Engineer: The target is the Arf-GAP domain of Xenopus laevis Arf-GAP with GTPase, ANK repeat and PH domain-containing protein 1.

Target sequence: ALALQSIRNLPGNSHCVDCDAQSPDWASLNLGALMCIECSGIHRNLGTHLSRVRSLDLDDWPPELIKVMSAIGNELANSVWEGSSQGHVKPCSESPREEKERWIRAKYEQRLFLSPLPCRD

Starting minibinder: LKEEIKEVLKTLFEAAKKGYEKSKKKIGENGLTLEDVKRYFNKALEREDFKSAYHYYVLLIVQQ

Folding the sequences together gives this model.
Amino acid sequence: ALALQSIRNLPGNSHCVDCDAQSPDWASLNLGALMCIECSGIHRNLGTHLSRVRSLDLDDWPPELIKVMSAIGNELANSVWEGSSQGHVKPCSESPREEKERWIRAKYEQRLFLSPLPCRD
Amino acid sequence: LKEEIKEVLKTLFEAAKKGYEKSKKKIGENGLTLEDVKRYFNKALEREDFKSAYHYYVLLIVQQ
């Protein structure tokens, strides 16, 4: 209970990583990010190599998964995944599912919003 | 806290590397090999640049 609350309190985790819906309750275990239930459903279509989702509401979280979510969080994830999104409008919680799906596929499948590659040094 | 972040990112990177390792010499259009990505990932962790380390991990998962 306290460990999951700590995850919810991480920077960026008060809102869905993809649509800014409040109080997201679904985790992507690969990305280390929290999302709302609707966006989590869209993530299921991306493939488990990109995004493997799990509800925060499940009773017993293994400690290793808690550590992943605690180490990353939405702010870090989006600093990379949404680091270069000028000219593109991010959906909000009330946006149609089709608009959220277009955004999510552009973001993770097409990688249109990735920040520039890190300095090689 | 920083040591836990390092251990998580190492674990995720190794899992992603295992899935990728079969056949690739270069990663996408950036021209990096897996060995380059591993080297840059480890250097990022050494300097506690977790954004860069996470980004190198991302490069591996998108290539599967």

Analyst: All structures and outcomes here are computed predictions, not laboratory measurements.

Engineer: The first mutant is N30G/I61F, in the binder's loops. Binder N30 touches target L117, and I61 touches target L50. What happens?

Analyst: It is a better predicted binder and becomes the running best. G30 has no steady contact, but F61 lies against target N30, L31, L50 and W81, and its backbone hydrogen-bonds to R111. The ring probably covers this largely hydrophobic patch more fully, though glycine may contribute too.

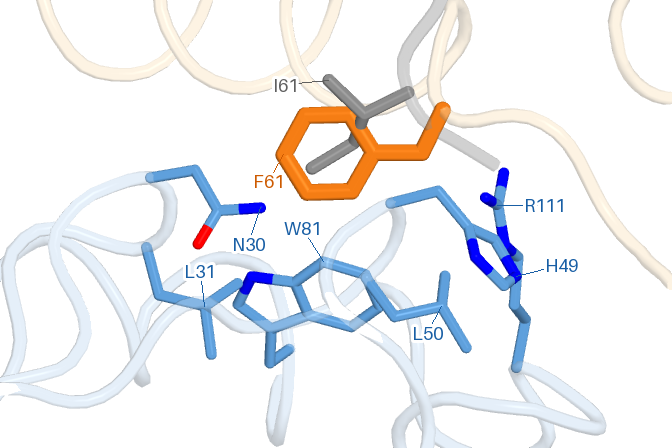
Binder I61F beside target L31, L50 and W81, with the old side chain gray, the new one orange and target residues blue. These views use one predicted model apiece and draw its polar contacts as dashes; the description keeps to bonds found in a majority of the models.

Engineer: On that background, what about I5Y/F61W? I5, in helix 1, touches target A71, and F61 covers the patch around target L31.

Analyst: The result is a poorer predicted binder. Y5 still meets target A71, and W61 adds a hydrogen bond to target H49's backbone, but binder V58 loses its backbone bond to target R111. Either replacement may be too bulky.

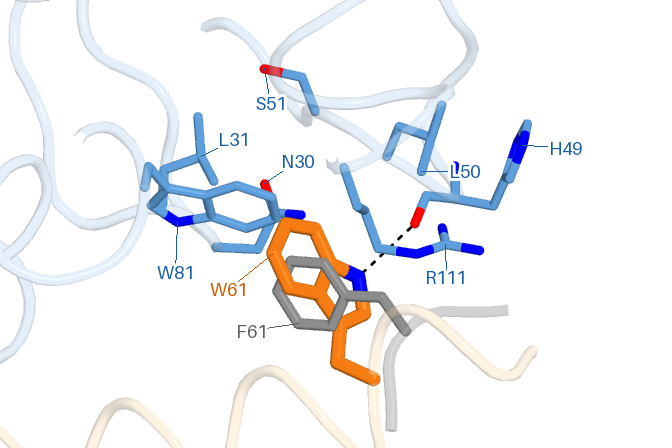
Binder F61W with target L31, H49 and W81.

Engineer: And E4L/H55R? E4, in helix 1, has no steady partner, while H55, in helix 3, touches target V80, L117 and P118.

Analyst: Predicted binding is about the same, so neither is kept. L4 reaches target K67, and R55 gains target L114 and a hydrogen bond to S115's backbone. Losses elsewhere, including binder L59's contact with target L117, may offset this.

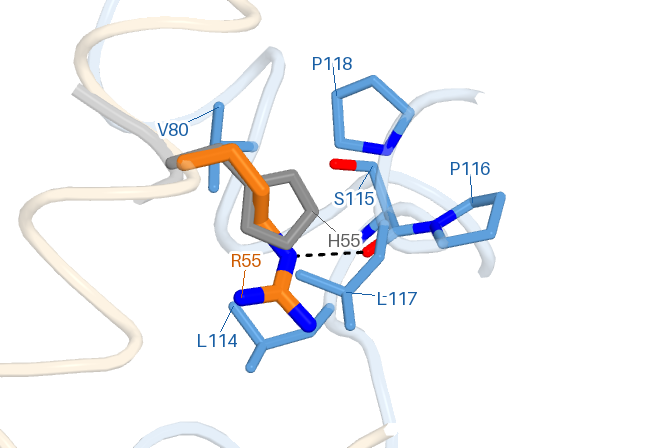
Binder H55R with target V80, L114 and S115.

Engineer: What of Y20L/H55R? Y20, in helix 1, makes no lasting target contact.

Analyst: It is a comparable predicted binder. L20 finds no partner, and R55 again bonds to target S115. Binder V58 and F61 lose their backbone bonds to target R111, perhaps cancelling the gain.

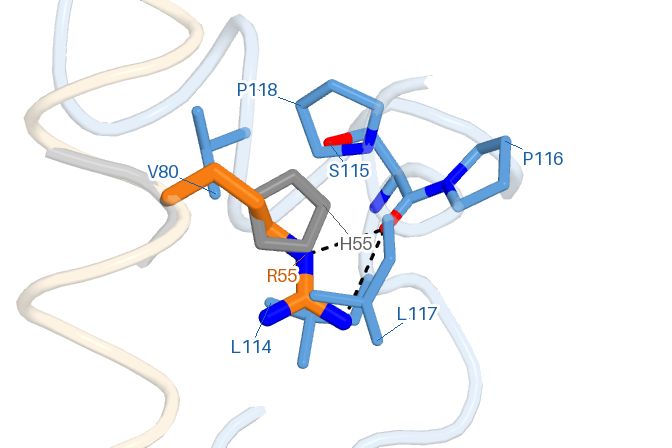
Binder H55R with target S115, L117 and P118.

Engineer: Next is R47Y/Y54I/Q63W/Q64M. Y54, in helix 3, sits among target L31, I72, A77, V80 and W81, hydrogen-bonding to W81 and L31's backbone. R47, in helix 2, grazes target D121, while the tail's Q63 and Q64 touch target R111 and H49.

Analyst: This mutant is a poorer predicted binder. I54 touches target I72, L76 and V80 but cannot make tyrosine's hydrogen bonds, and W63 shifts to target E109 and Q110. Losing the tyrosine is a plausible cause, though it isn't isolated.

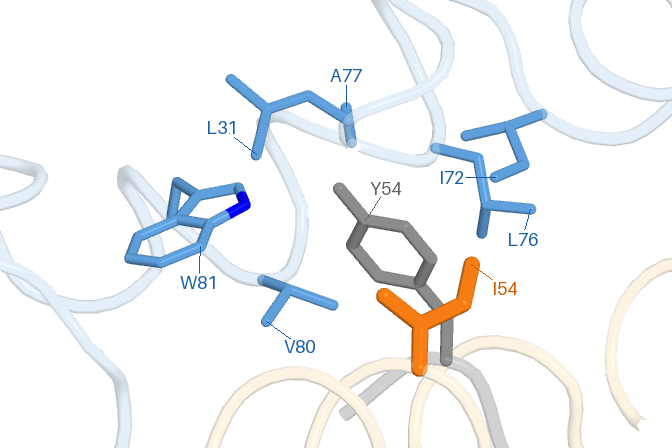
Binder Y54I with target I72, V80 and W81.

Engineer: How does K51N/L59Q fare? In helix 3, K51 rests against target S79 and V80, and L59 against target L117.

Analyst: The prediction hardly moves. N51 hydrogen-bonds to target S79 and Q59 still meets target L117, suggesting that both positions tolerate polar side chains.

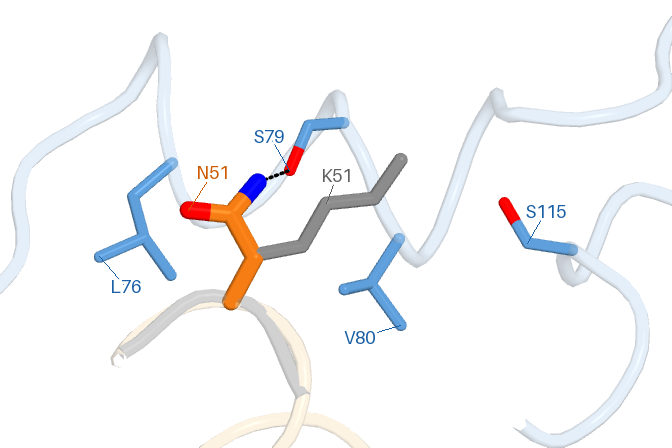
Binder K51N with target S79 and V80.

Engineer: And K51M/S52K, which also changes a neighbour touching target P118?

Analyst: That gives an equivalent predicted binder. M51 keeps target S79 and K52 keeps target P118, so these contacts seem undemanding about side-chain chemistry.

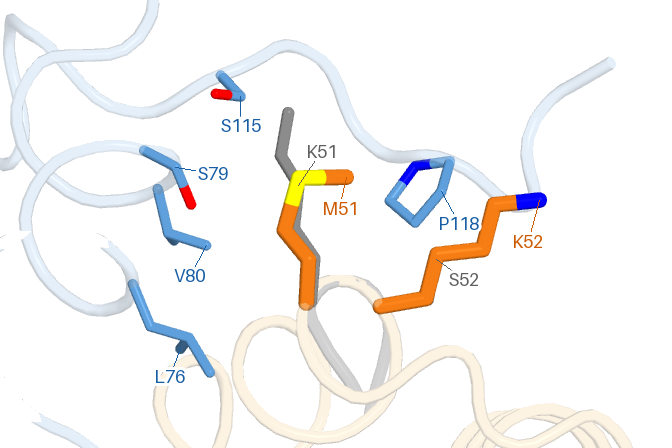
Binder K51M/S52K with target S79 and P118.

Engineer: Y54V/Y56W replaces two helix 3 tyrosines. Y54 bonds to target L31 and W81, while Y56 touches target P118 and bonds to its backbone. What follows?

Analyst: Predicted binding stays level. V54 touches only target L76 and V80, while W56 spans target P118 and R120. The tryptophan, or a new salt bridge from binder E4 to target K67, may compensate, so Y54 is apparently not indispensable.

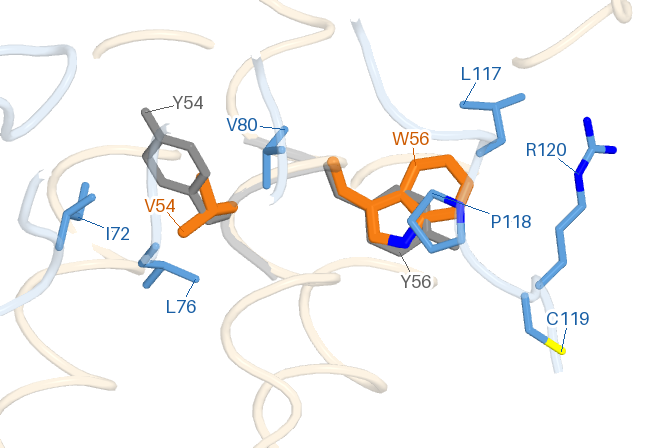
Binder Y54V/Y56W with target V80, P118 and R120.

Engineer: How about A44S/H55R? A44, in helix 2, is off the interface, and H55 lies against target V80, L117 and P118.

Analyst: It is neither a better nor a poorer predicted binder. S44 stays unengaged, and R55 repeats its bond to target S115, which evidently does not guarantee an improvement.

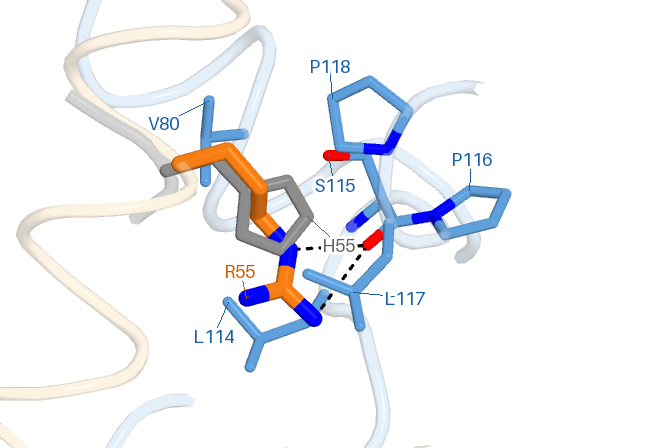
Binder H55R near target L114, S115 and L117.

Engineer: What does F61M/Q63P do in the tail? F61 covers target N30, L31, L50 and W81, and Q63 touches target R111.

Analyst: As a predicted binder, it roughly matches the running best. M61 loses target W81 but keeps the other three, while P63 makes only glancing contacts. A long, flexible hydrophobic side chain can seemingly stand in for the ring.

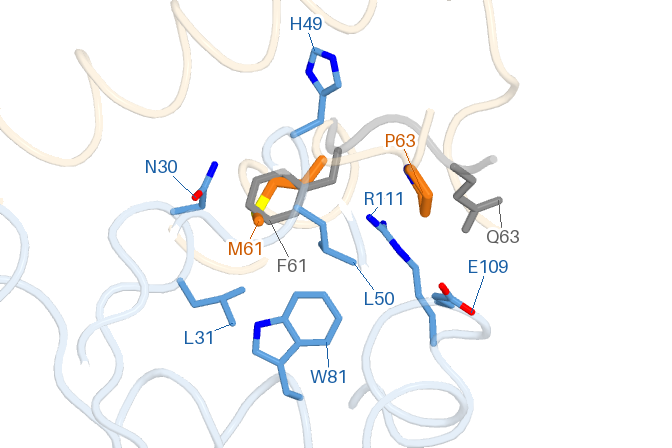
Binder F61M/Q63P with target L31, L50 and R111.

Engineer: And K43E/F61I? K43, in helix 2, has no steady partner, and position 61 regains its original residue.

Analyst: A poorer predicted binder results. E43 is also unengaged, and I61 only brushes target L31, H49, L50 and W81. The shorter, branched side chain probably fills the patch badly, supporting phenylalanine as the source of the first gain.

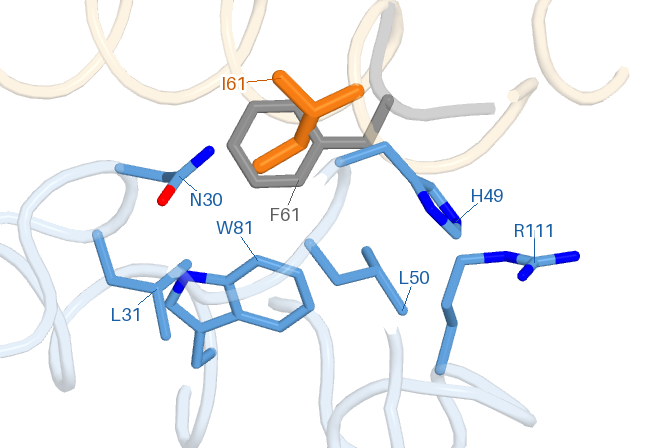
Binder F61I with target L31, L50 and W81.

Engineer: What if H55R/Q63P are combined, replacing the histidine on target V80, L117 and P118 and the glutamine on target R111?

Analyst: This is a slightly better predicted binder, and both substitutions join the running best. R55 bonds to target S115's backbone, P63 touches target H49, and binder L9 meets target I72. Unlike in earlier H55R mutants, V58 keeps its backbone bond to target R111, which may explain the difference.

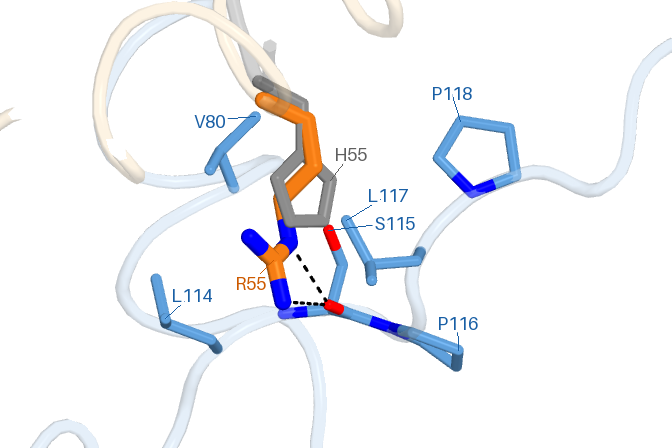
Binder H55R with target V80, L114 and S115.

Engineer: From there, what about K43Q/R55M/Y56M/V58W? K43 is unengaged. In helix 3, R55 bonds to target S115, Y56 touches target L117 and P118, and V58 touches target W81.

Analyst: It comes out a poorer predicted binder. M55 lacks the S115 bond, and M56 keeps only target P118. W58 reaches target N30, L31 and W81 while F61 loses target L50 and W81, suggesting that the two rings compete for space.

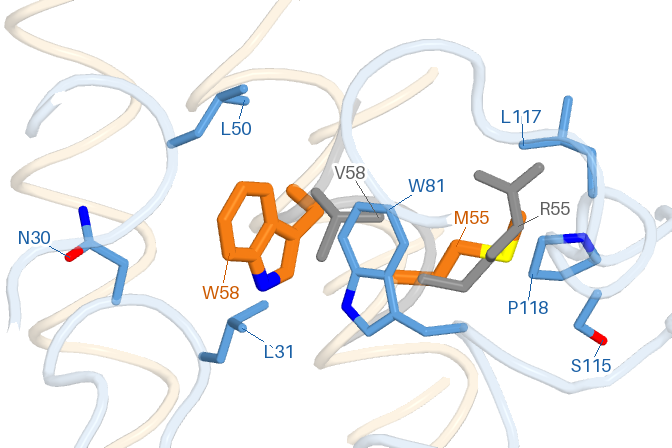
Binder R55M/V58W with target L31, W81 and S115.

Engineer: Next is L9V/R55L/F61Q/Q64Y. L9, in helix 1, touches target I72, R55 and F61 hold their usual sites, and Q64 now has no steady partner.

Analyst: That is a much poorer predicted binder. V9 loses contact, L55 cannot bond to target S115, and Y64 meets target R111. Q61 engages only target N30, and leaving the hydrophobic patch probably accounts for part of the drop.

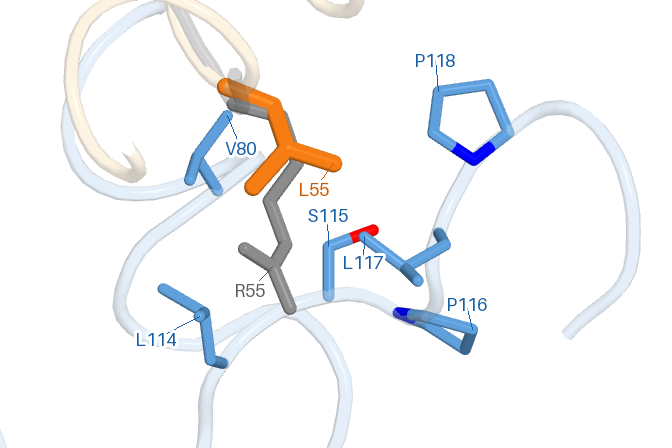
Binder R55L with target V80, L114 and S115.

Engineer: And L9Y/V58N/L59V/F61N? The old residues touch target I72, W81, L117 and the L31 patch, respectively.

Analyst: The mutant is a poorer predicted binder. Y9 bonds to target A71's backbone and N58 keeps target W81, but V59 scarcely reaches target L117. N61 retains only its backbone bond to target R111, probably being too short and polar for the patch.

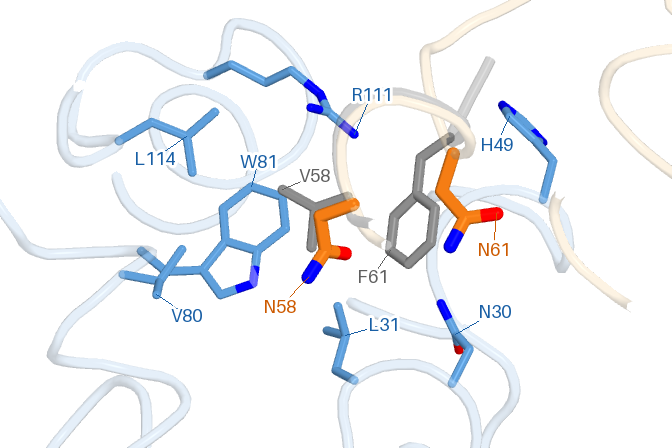
Binder V58N/F61N with target L31, W81 and R111.

Engineer: S52A/Y57K/V58S/L59M falls entirely in helix 3. Y57 touches target N30 and bonds to its backbone, while S52, V58 and L59 touch target P118, W81 and L117. How does it do?

Analyst: It is a far poorer predicted binder. A52 and M59 keep their partners, but K57 only grazes target N30, and S58 loses target W81. Those losses are the likeliest causes, though neither is isolated.

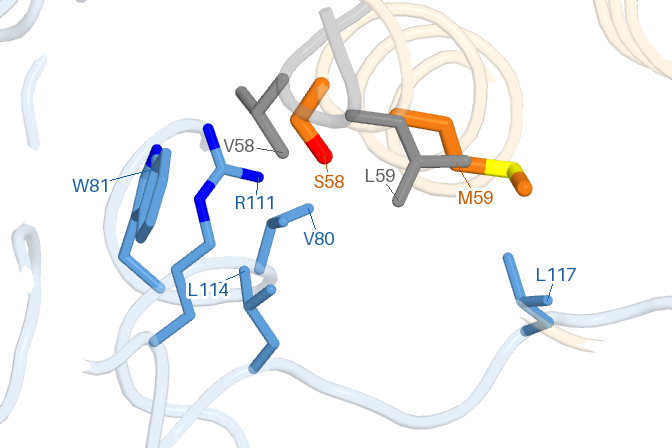
Binder V58S/L59M with target W81, R111 and L117.

Engineer: What about L1Q/E4L/G19E/E21L? These lie at the N-terminus and in helix 1, and none steadily contacts the target.

Analyst: They make a better predicted binder, and all four are carried forward. L4 lies against target K67, S70 and A71, binder E7 forms a salt bridge with K67, and Q1 brushes S70. Leucine may seat helix 1 more snugly, but E4L/H55R brought no gain, so the other substitutions may matter, even though E19 and L21 remain off the interface.

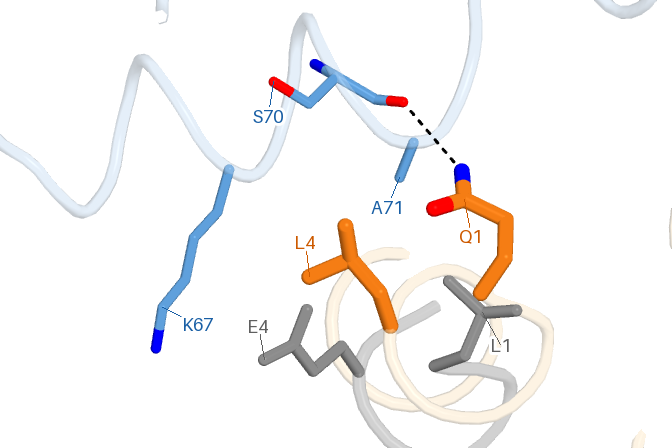
Binder L1Q/E4L with target K67, S70 and A71.

Engineer: How does Q1I/I5F/Y54I/Q64L compare? Q1 skims target S70, I5 touches target A71, Y54 bonds to target L31 and W81, and Q64 now engages target H49.

Analyst: A much poorer predicted binder emerges. I1 has no partner, L64 still touches target H49, and I54 lacks both hydrogen bonds. F5 takes target S70 and A71 as L4 loses them, and E7's salt bridge goes, so crowding along helix 1 may add to the damage.

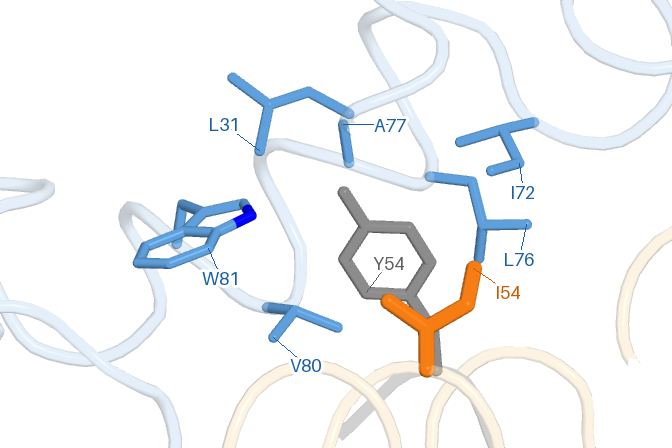
Binder Y54I with target L31, I72 and W81.

Engineer: And K51S/Y54F/L59P/F61D? K51 touches target S79, L59 touches target L117, and Y54 and F61 both engage target L31 and W81.

Analyst: This too is a far poorer predicted binder. S51 bonds to target S79, but F54 lacks tyrosine's hydroxyl, P59 hardly reaches target L117, and D61 keeps only its backbone bond. Proline may distort helix 3, and a charge probably suits the hydrophobic patch poorly.

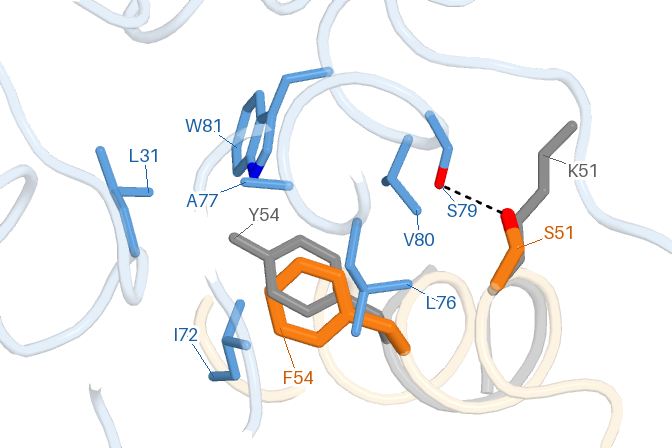
Binder K51S/Y54F with target S79, V80 and W81.

Engineer: Which design is best overall?

Analyst: The one carrying L1Q/E4L/G19E/E21L/N30G/H55R/I61F/Q63P. It is a far better predicted binder than the start, with a confidently modelled interface.

Final sequence: QKELIKEVLKTLFEAAKKEYLKSKKKIGEGGLTLEDVKRYFNKALEREDFKSAYRYYVLLFVPQ

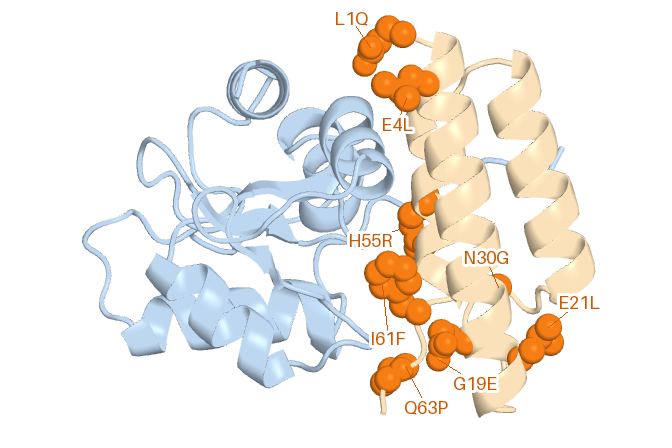
The final complex, with the target pale blue, the binder pale orange and side chains that differ from the start as orange spheres.

Engineer: What does this target want from a binder?

Analyst: The predictions favor an interface carried by helix 3 and the tail. Position 61 suits phenylalanine against target L31 and W81, with methionine tolerated. Position 54 favors tyrosine, which bonds to those same residues, although valine holds level alongside Y56W. Y57 bonds to target N30, compact V58 fits against target W81, and R55 reaches target S115's backbone, with a slight gain only alongside Q63P. In helix 1, aliphatic side chains at 4, 5, 8 and 12 cover the target helix from K67 to I72, while E7 pairs with K67. Binder positions 51 and 52 look permissive.

Although the substitutions come in groups, the predictions argue against polar residues or isoleucine at 61, isoleucine at 54, aromatic rings at 5, tryptophan at 58 or 61, losing Y57 and V58 together, and proline within helix 3.